Side-chain swaps in a minibinder against a YopX domain protein

The target was a bacterial YopX protein domain-containing protein, and the sequence used may represent just one domain of it.

Target sequence: MKSSRISFEVDVEQYEVGKNMEDGFELWSDVVTKGWIVTDFLVKITREDGSIVCPYIVHRRGRTFIGNGDYVITEADGSKHVCGADKVWNRYAKPDNA

The site comprised a helical stretch of the target (W28, S29, V32, T33), several loop residues (W36, I37, V38, D40, K44, D49) and a group of strand residues (T46, G50, S51, I52).

Starting minibinder, 82 residues: SNYSRRELRFIIPKAIARMLVDLNKKGVISQKEYNELMKELIKFGEGSMEALNKLIAVIRKYRGNFSKEEFDRLMRLYKEYQ

Computed backbone of the complex, before any changes:
């Protein structure tokens, strides 16, 4: 007997500030001084008070900071993760907008 | 050199950010000046040597607020990176 796995659609959207796509923000100074990641290509948002923050997505294993050009993937169960623009269309079917 | 250029691009901003945070916490620099310097640090992260030179100049201006070891370490890293 042969069978197939049930497939589920995911939401694939390029990150854009102001669309409420992130789970939180951390001060860029805290991200830089903690030293866990290279920060050059992280999204950086300047708030009205002049502070600079980095958006992140929360998942089971912790936080992933969002880089410039990254996509946010939302699974059917609502869980989120981050995928770089260089890999997103290797893993997901690109929507046809033509 | 003990560090690659990529490693220095990680190490130098970390050291400078810590020093600027400390100056701001102690009230040595205003919140406005701190915010502007953090923007310069971002420009260095984007490749600007001019931004790095400005940041080093600020650190030298306030060198009395840092231990000799901390200041000398940054100067060595800066010299290595140039």
């Amino acid at each position: 007997m042969k069978s197939s796995r049930i497939s589920f659609e995911v939401d694939v959207e390029q990150y854009e500030v102001g669309k409420n796509m992130e789970d939180g923000f951390e001060l860029w100074s805290d991200v830089v001084t903690k030293g866990w990641i290279v920060t050059d290509f992280l999204v950086k948002i300047t708030r009205e008070d002049g502070s600079i923050v980095c958006p992140y997505i929360v998942h089971r294993r912790g936080r992933t900071f969002i880089g410039n050009g990254d996509y946010v993937i939302t699974e059917a169960d609502g869980s989120k993760h981050v995928c770089g623009a260089d890999k997103v269309w290797n893993r997901y079917a690109k929507p046809d907008n033509a | 050199s003990n560090y690659s250029r990529r490693e220095l691009r990680f190490i130098i901003p970390k050291a400078i950010a810590r020093m600027l945070v400390d100056l701001n916490k102690k009230g040595v620099i205003s919140q406005k000046e701190y915010n502007e310097l953090m923007k310069e640090l971002i420009k260095f992260g984007e490749g600007s040597m001019e931004a790095l030179n400005k940041l080093i100049a600020v650190i030298r201006k306030y060198r009395g607020n840092f231990s000799k070891e901390e200041f000398d370490r940054l100067m060595r890293l800066y010299k290595e990176y140039q």

All structures and changes in binding described here were computed, and none was measured. A script chose the swaps, always in the binder, and each trial was compared with its parent, the best design up to that point. The starting design could not be placed on the target with confidence.

Trial 1. The R18→I/V21→T change was predicted to help binding. The binder now took up a defined position, with I18 on its first helix resting against target T33 and T21 just grazing target S29 and T33. A compact hydrophobic side chain may have suited the methyl group of that target threonine better than a long, charged arginine, although neither swap was tested alone. Both were carried forward.

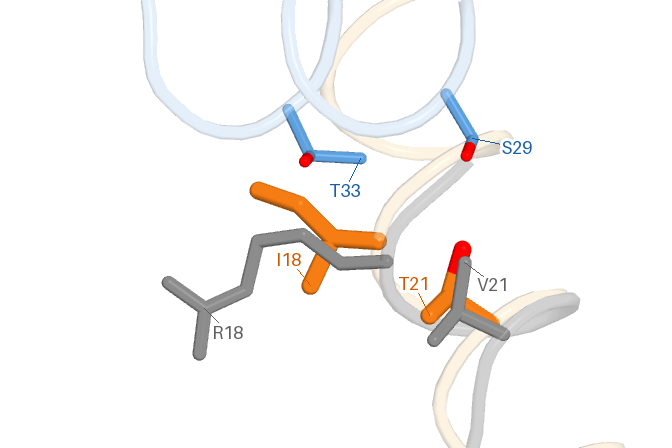
R18→I/V21→T beside target S29 and T33, with old side chains in gray, new ones in orange and target residues in blue. These views use one predicted model apiece and draw its polar contacts as dashes; the text counts only contacts that most of the models share.

Trial 2. Following K14→R/I42→E, the target was expected to be bound far worse than by the parent. Binder K14 had lain against target T33 and hydrogen-bonded to the backbone of target G35, while I42, on the binder's second helix, had nestled among target W28, K44 and I52. The variant had no reliable placement. Arginine preserved the positive charge, so a carboxylate in largely hydrophobic surroundings seemed the likelier cause, but this trial could not separate the two. The parent was kept.

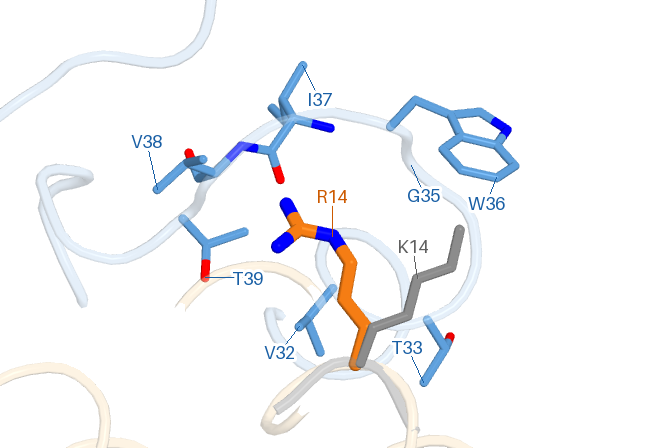
K14→R laid onto the parent's pose, with target V32, T33 and G35 through T39.

Trial 3. With R9→Y/N35→T in place, the binder was modelled as binding far worse. In the parent, N35 had hydrogen-bonded to the backbone of target D49 and leaned on target G50, whereas R9 had only brushed target D40. The variant's position was uncertain. Threonine may have been too short to reach the backbone, and tyrosine removed a positive charge near an acidic residue. Either could have mattered, and both swaps were dropped.

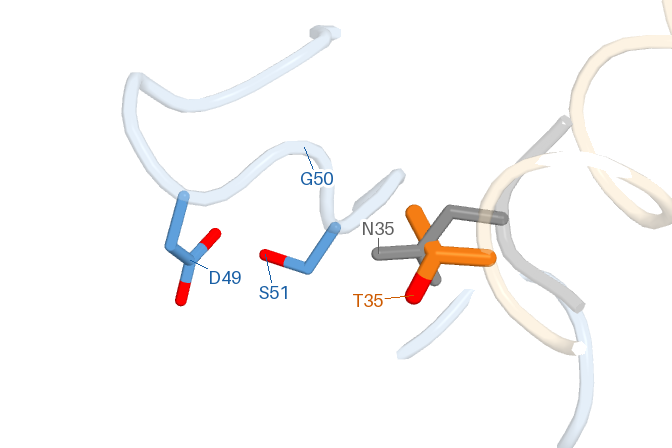
N35→T beside target D49, G50 and S51.

Trial 4. When A17→S/T21→W was made, predicted binding went down sharply. Binder A17 had sat against target V32, and binder T21 had skimmed target S29 and T33, but no dependable complex emerged after the swaps. Serine put a hydroxyl at a nonpolar contact, and tryptophan may have been too bulky so near the target helix. Their shares of the loss were unknown, and neither was retained.

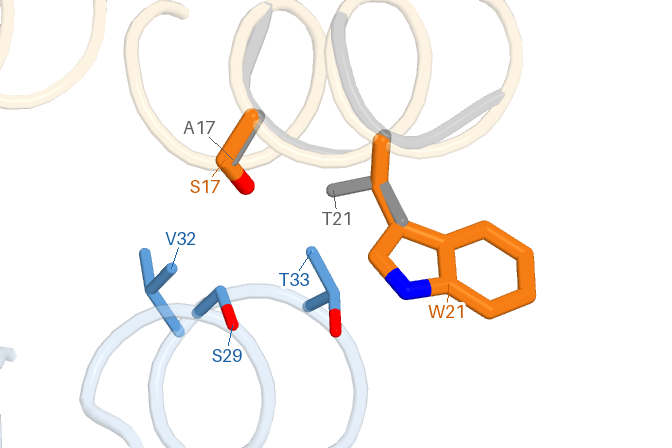
A17→S/T21→W laid onto the parent's pose, with target S29, V32 and T33.

Trial 5. The K39→R/I42→L change hurt predicted binding. Binder K39 had made only glancing contact with target T46 and I52, whereas R39 lay against target I52 and hydrogen-bonded to the backbone of target G50. Binder L42 met target W28, K44 and I52, just as isoleucine had. The contacts did not explain the decline, and they showed that an added hydrogen bond need not improve a design. The parent stood.

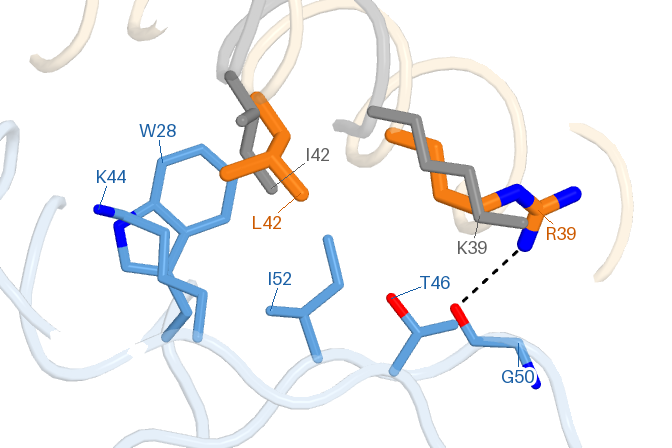
K39→R/I42→L with target W28, K44, T46, G50 and I52.

Trial 6. After I42→E, the target was predicted to be bound far less well than by the parent. Isoleucine's contacts with target W28, K44 and I52 gave way to a complex that could not be modelled reliably. Burying a charge beside the target's tryptophan and isoleucine probably cost more than its nearby lysine could repay. This swap alone was enough to produce a large loss like that in trial 2, and it was discarded.

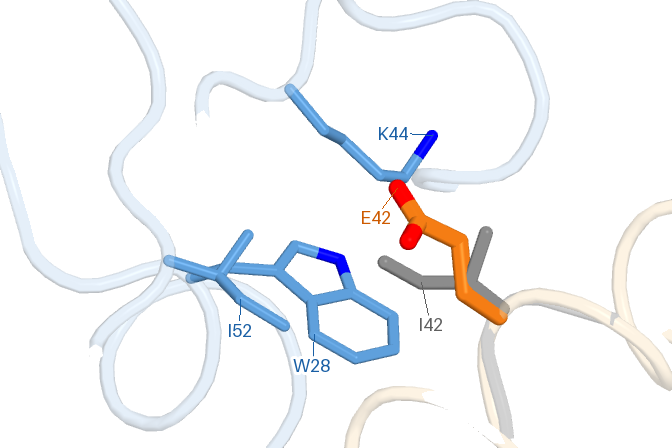
I42→E laid onto the parent's pose, with target W28, K44 and I52.

Trial 7. With K14→R/A17→V in place, the binder was expected to bind the target better. Where binder A17 had reached only target V32, valine also covered target S29 and T33. Binder R14 kept lysine's contact with target T33, added target V32 and W36, and moved the backbone hydrogen bond from target G35 to T33. Elsewhere, binder R9 settled against target V38. Fuller coverage of the target helix and loop plausibly explained the gain, though the credit belonged to the pair. This variant became the parent.

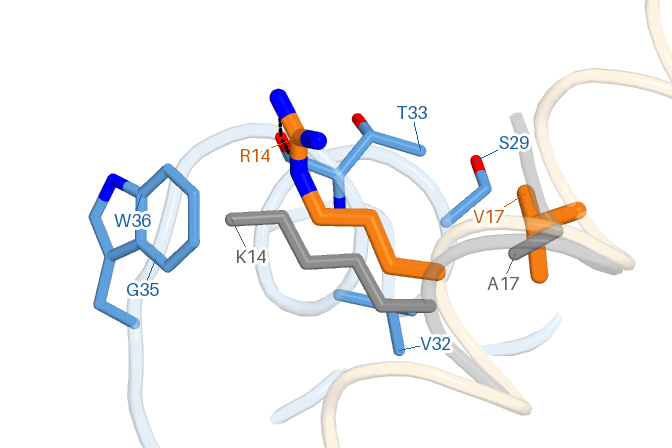
K14→R/A17→V with target S29, V32, T33, G35 and W36.

Trial 8. When I42→W was made, computed binding went up by a large margin. Tryptophan met the same target residues as isoleucine: W28, K44 and I52. The benefit therefore probably came from covering the same patch more completely, since a broad indole ring can lie against both aromatic and aliphatic groups, including the hydrocarbon stem of a lysine. The swap was carried forward.

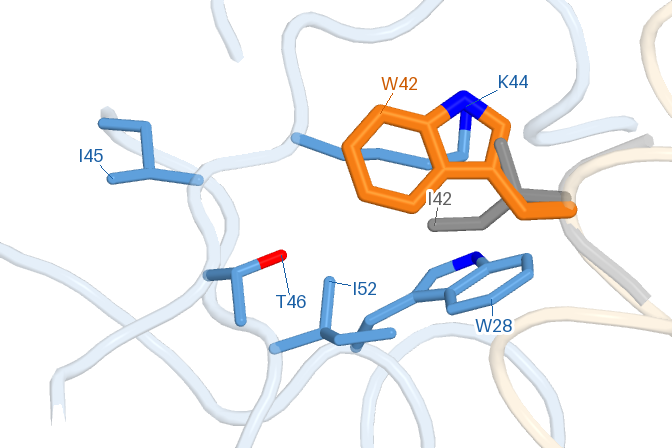
I42→W with target W28, K44, I45, T46 and I52.

Trial 9. The L41→I/G45→I change was predicted to hurt binding badly. Binder position 41 still met target W28, and position 45, where glycine had scarcely reached target D40, now pressed on target W28 and D40. On the binder's first helix, however, R9 lost target V38 and R14 lost target W36. Added bulk or altered branching on the second helix may have eased the first away from the target loop. Neither swap was kept.

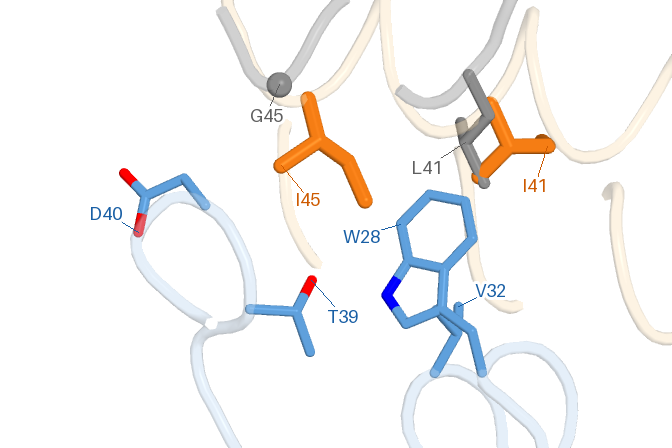
L41→I/G45→I with target W28, V32, T39 and D40.

Trial 10. Following R14→M/G45→K, the target was expected to be bound much more weakly than by the parent. Binder R14 had hydrogen-bonded to the backbone of target T33 and rested on target T33 and W36, while binder G45 had lain just within reach of target D40. The variant yielded no trustworthy arrangement. Methionine's side chain could not donate that hydrogen bond, and lysine demanded room that glycine had not, so either may have contributed. The parent was unchanged.

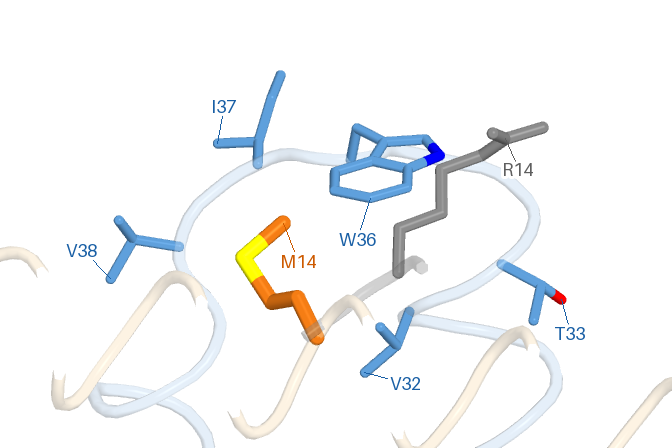
R14→M with target V32, T33, W36, I37 and V38.

Trial 11. With R6→P/R9→M in place, the binder was modelled as binding far worse. The parent's R9 had lain along target V38 and formed a salt bridge with target D40, and its R6 had grazed target V38. Neither replacement held a consistent contact, and binder R14 also lost target W36. Methionine removed the charge pairing, while proline may have disturbed the start of the helix. The effects were not separated, and both swaps were dropped.

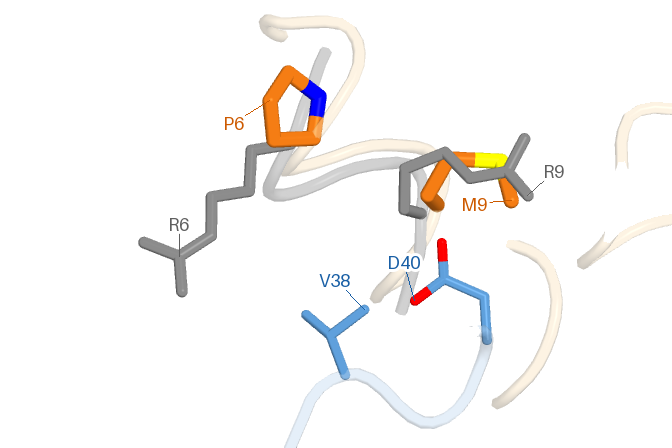
R6→P/R9→M with target V38 and D40.

Trial 12. When V17→A/W42→K was made, predicted binding fell steeply. The binder adopted a different pose, with A17 against target A85 and D86 and K42 faintly touching target N90. Trimming the valine that had covered target S29, V32 and T33, while putting a charge opposite target W28, K44 and I52, probably left too little to hold the original arrangement. The parent was retained.

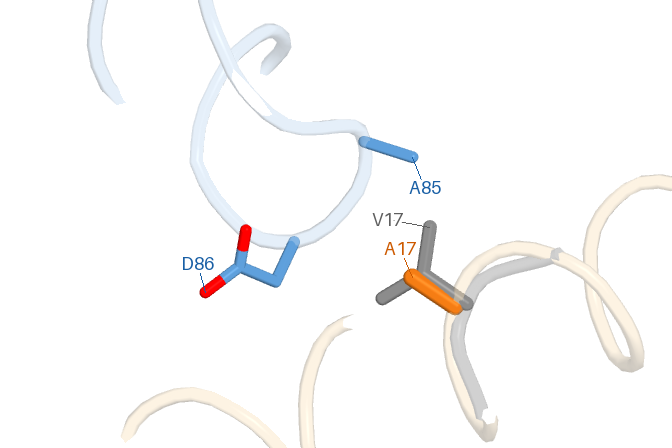
V17→A with target A85 and D86, the parent laid onto the variant's pose.

Trial 13. The G45→K change severely hurt predicted binding. Glycine had made only a marginal contact with target D40, and although lysine could in principle have paired with that aspartate, the variant found no convincing position. Together with trial 9, this suggested that there was little room for a large side chain here. The swap could also have accounted for the loss in trial 10 by itself, and it was not kept.

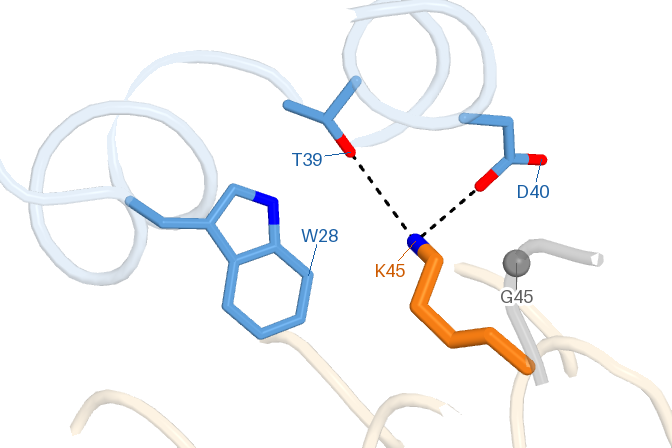
G45→K with target W28, T39 and D40.

Trial 14. After L41→F, the target was predicted to be bound far worse than by the parent. Phenylalanine preserved leucine's contact with target W28 and added target V32, but binder R9 came away from target V38, as in trial 9. The larger, rigid ring may have shifted the way the binder sat, so the success of an aromatic residue at binder position 42 did not extend to its neighbour. Leucine stayed.

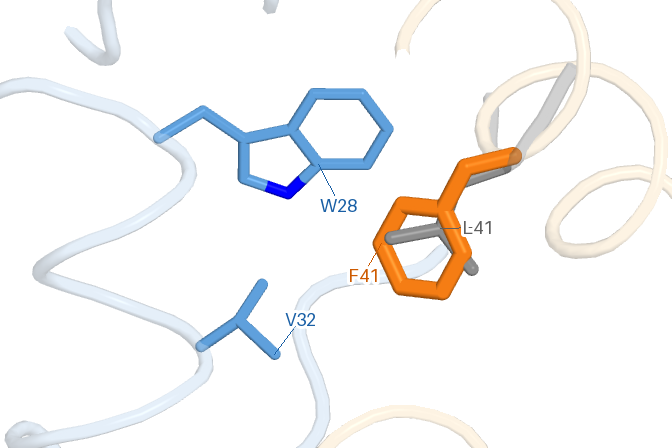
L41→F with target W28 and V32.

Trial 15. With V17→N in place, the binder was expected to bind far more weakly. Valine had fitted against target S29, V32 and T33, whereas the asparagine variant could not be positioned with any certainty. The two side chains are broadly similar in size, which pointed to polarity: an amide at this contact would probably have shed water without finding good hydrogen-bond partners. The swap was rejected.

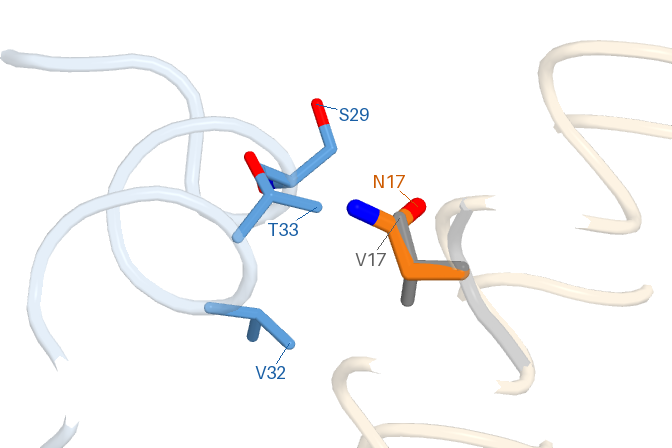
V17→N laid onto the parent's pose, with target S29, V32 and T33.

Trial 16. When R14→M/V17→N was made, computed binding dropped a long way. In the parent these two positions had together covered target S29, V32, T33 and W36, with the arginine supplying a backbone hydrogen bond. The variant had no well-defined pose. Because V17→N had already caused a large loss alone, the cost of methionine remained unknown. Neither swap was adopted.

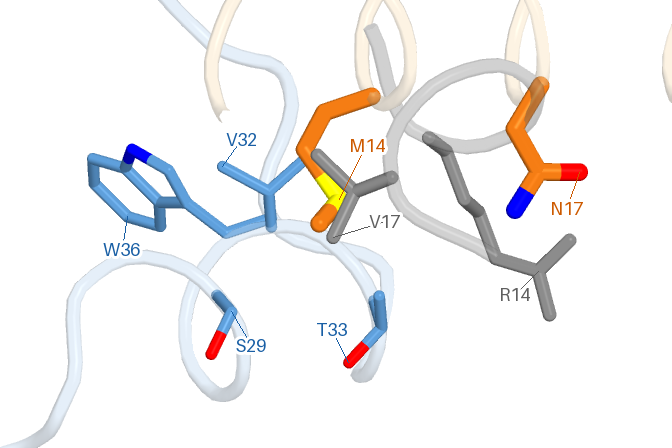
R14→M/V17→N with target S29, V32, T33 and W36.

Trial 17. The F10→K/W42→Q change was predicted to hurt binding greatly. Binder F10 had spanned target W36, I37 and V38, and lysine reached only the latter two. Binder Q42 kept target W28 and K44 but lost target I52. Binder R9 and I18 also parted from target V38 and T33, respectively. Exchanging two aromatic rings for flexible polar chains probably loosened the fit of both helices, in unknown proportions. The parent was kept.

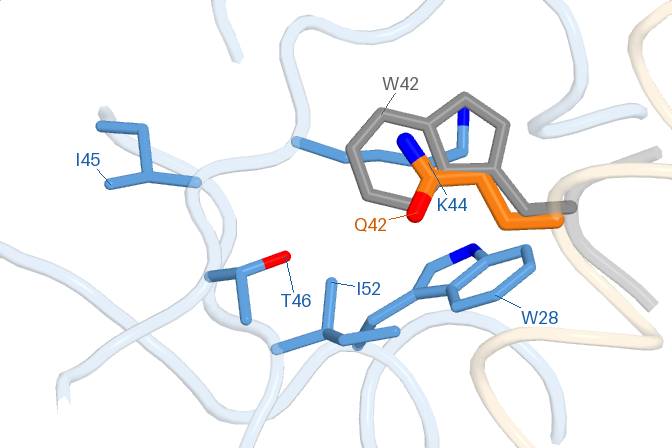
W42→Q with target W28, K44, I45, T46 and I52.

The best design overall came from trial 8 and carried K14→R/A17→V/R18→I/V21→T/I42→W. It was predicted to bind far better than the start, with a confidently modelled interface.

Final sequence: SNYSRRELRFIIPRAIVIMLTDLNKKGVISQKEYNELMKELWKFGEGSMEALNKLIAVIRKYRGNFSKEEFDRLMRLYKEYQ

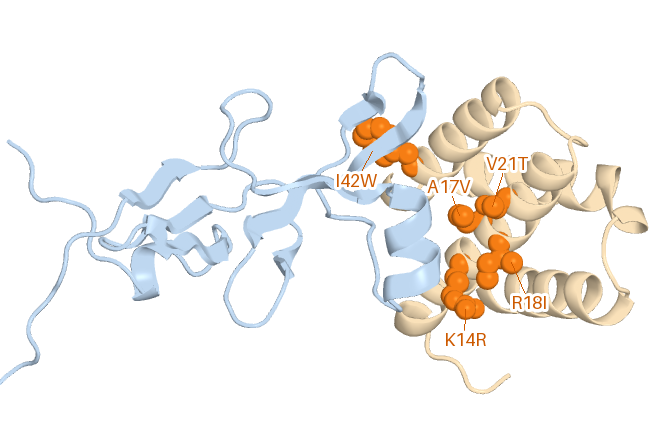
The whole final complex, with the target in pale blue, the binder in pale orange and side chains that differ from the start as orange spheres.

The predictions favored a binder that laid well-fitted hydrophobic side chains from two helices across this site. The clearest preference was for tryptophan at binder position 42, against target W28, K44 and I52, where isoleucine did far less well and glutamate far worse again. On the same helix of the best design, L41 met target W28, M38 met target W28 and S29, and K39 met target T46. On the binder's first helix, the favored set was valine at 17 and isoleucine at 18 against the target helix, with phenylalanine at 10 across target W36, I37 and V38.

The favored polar contacts were a salt bridge from binder R9 to target D40 and hydrogen bonds from binder R14 and N35 to the backbone of target T33 and D49, respectively. Support for binder positions 9, 10, 14, 18, 35 and 39 came only from paired swaps and modelled contacts, and position 38 was never varied.

The predictions argued against charged or polar side chains at binder positions 17 and 42, phenylalanine in place of leucine at 41, and a large side chain in place of glycine at 45. They also favored judging the interface as a whole, since variants that gained contacts on the second helix while losing them on the first fared far worse.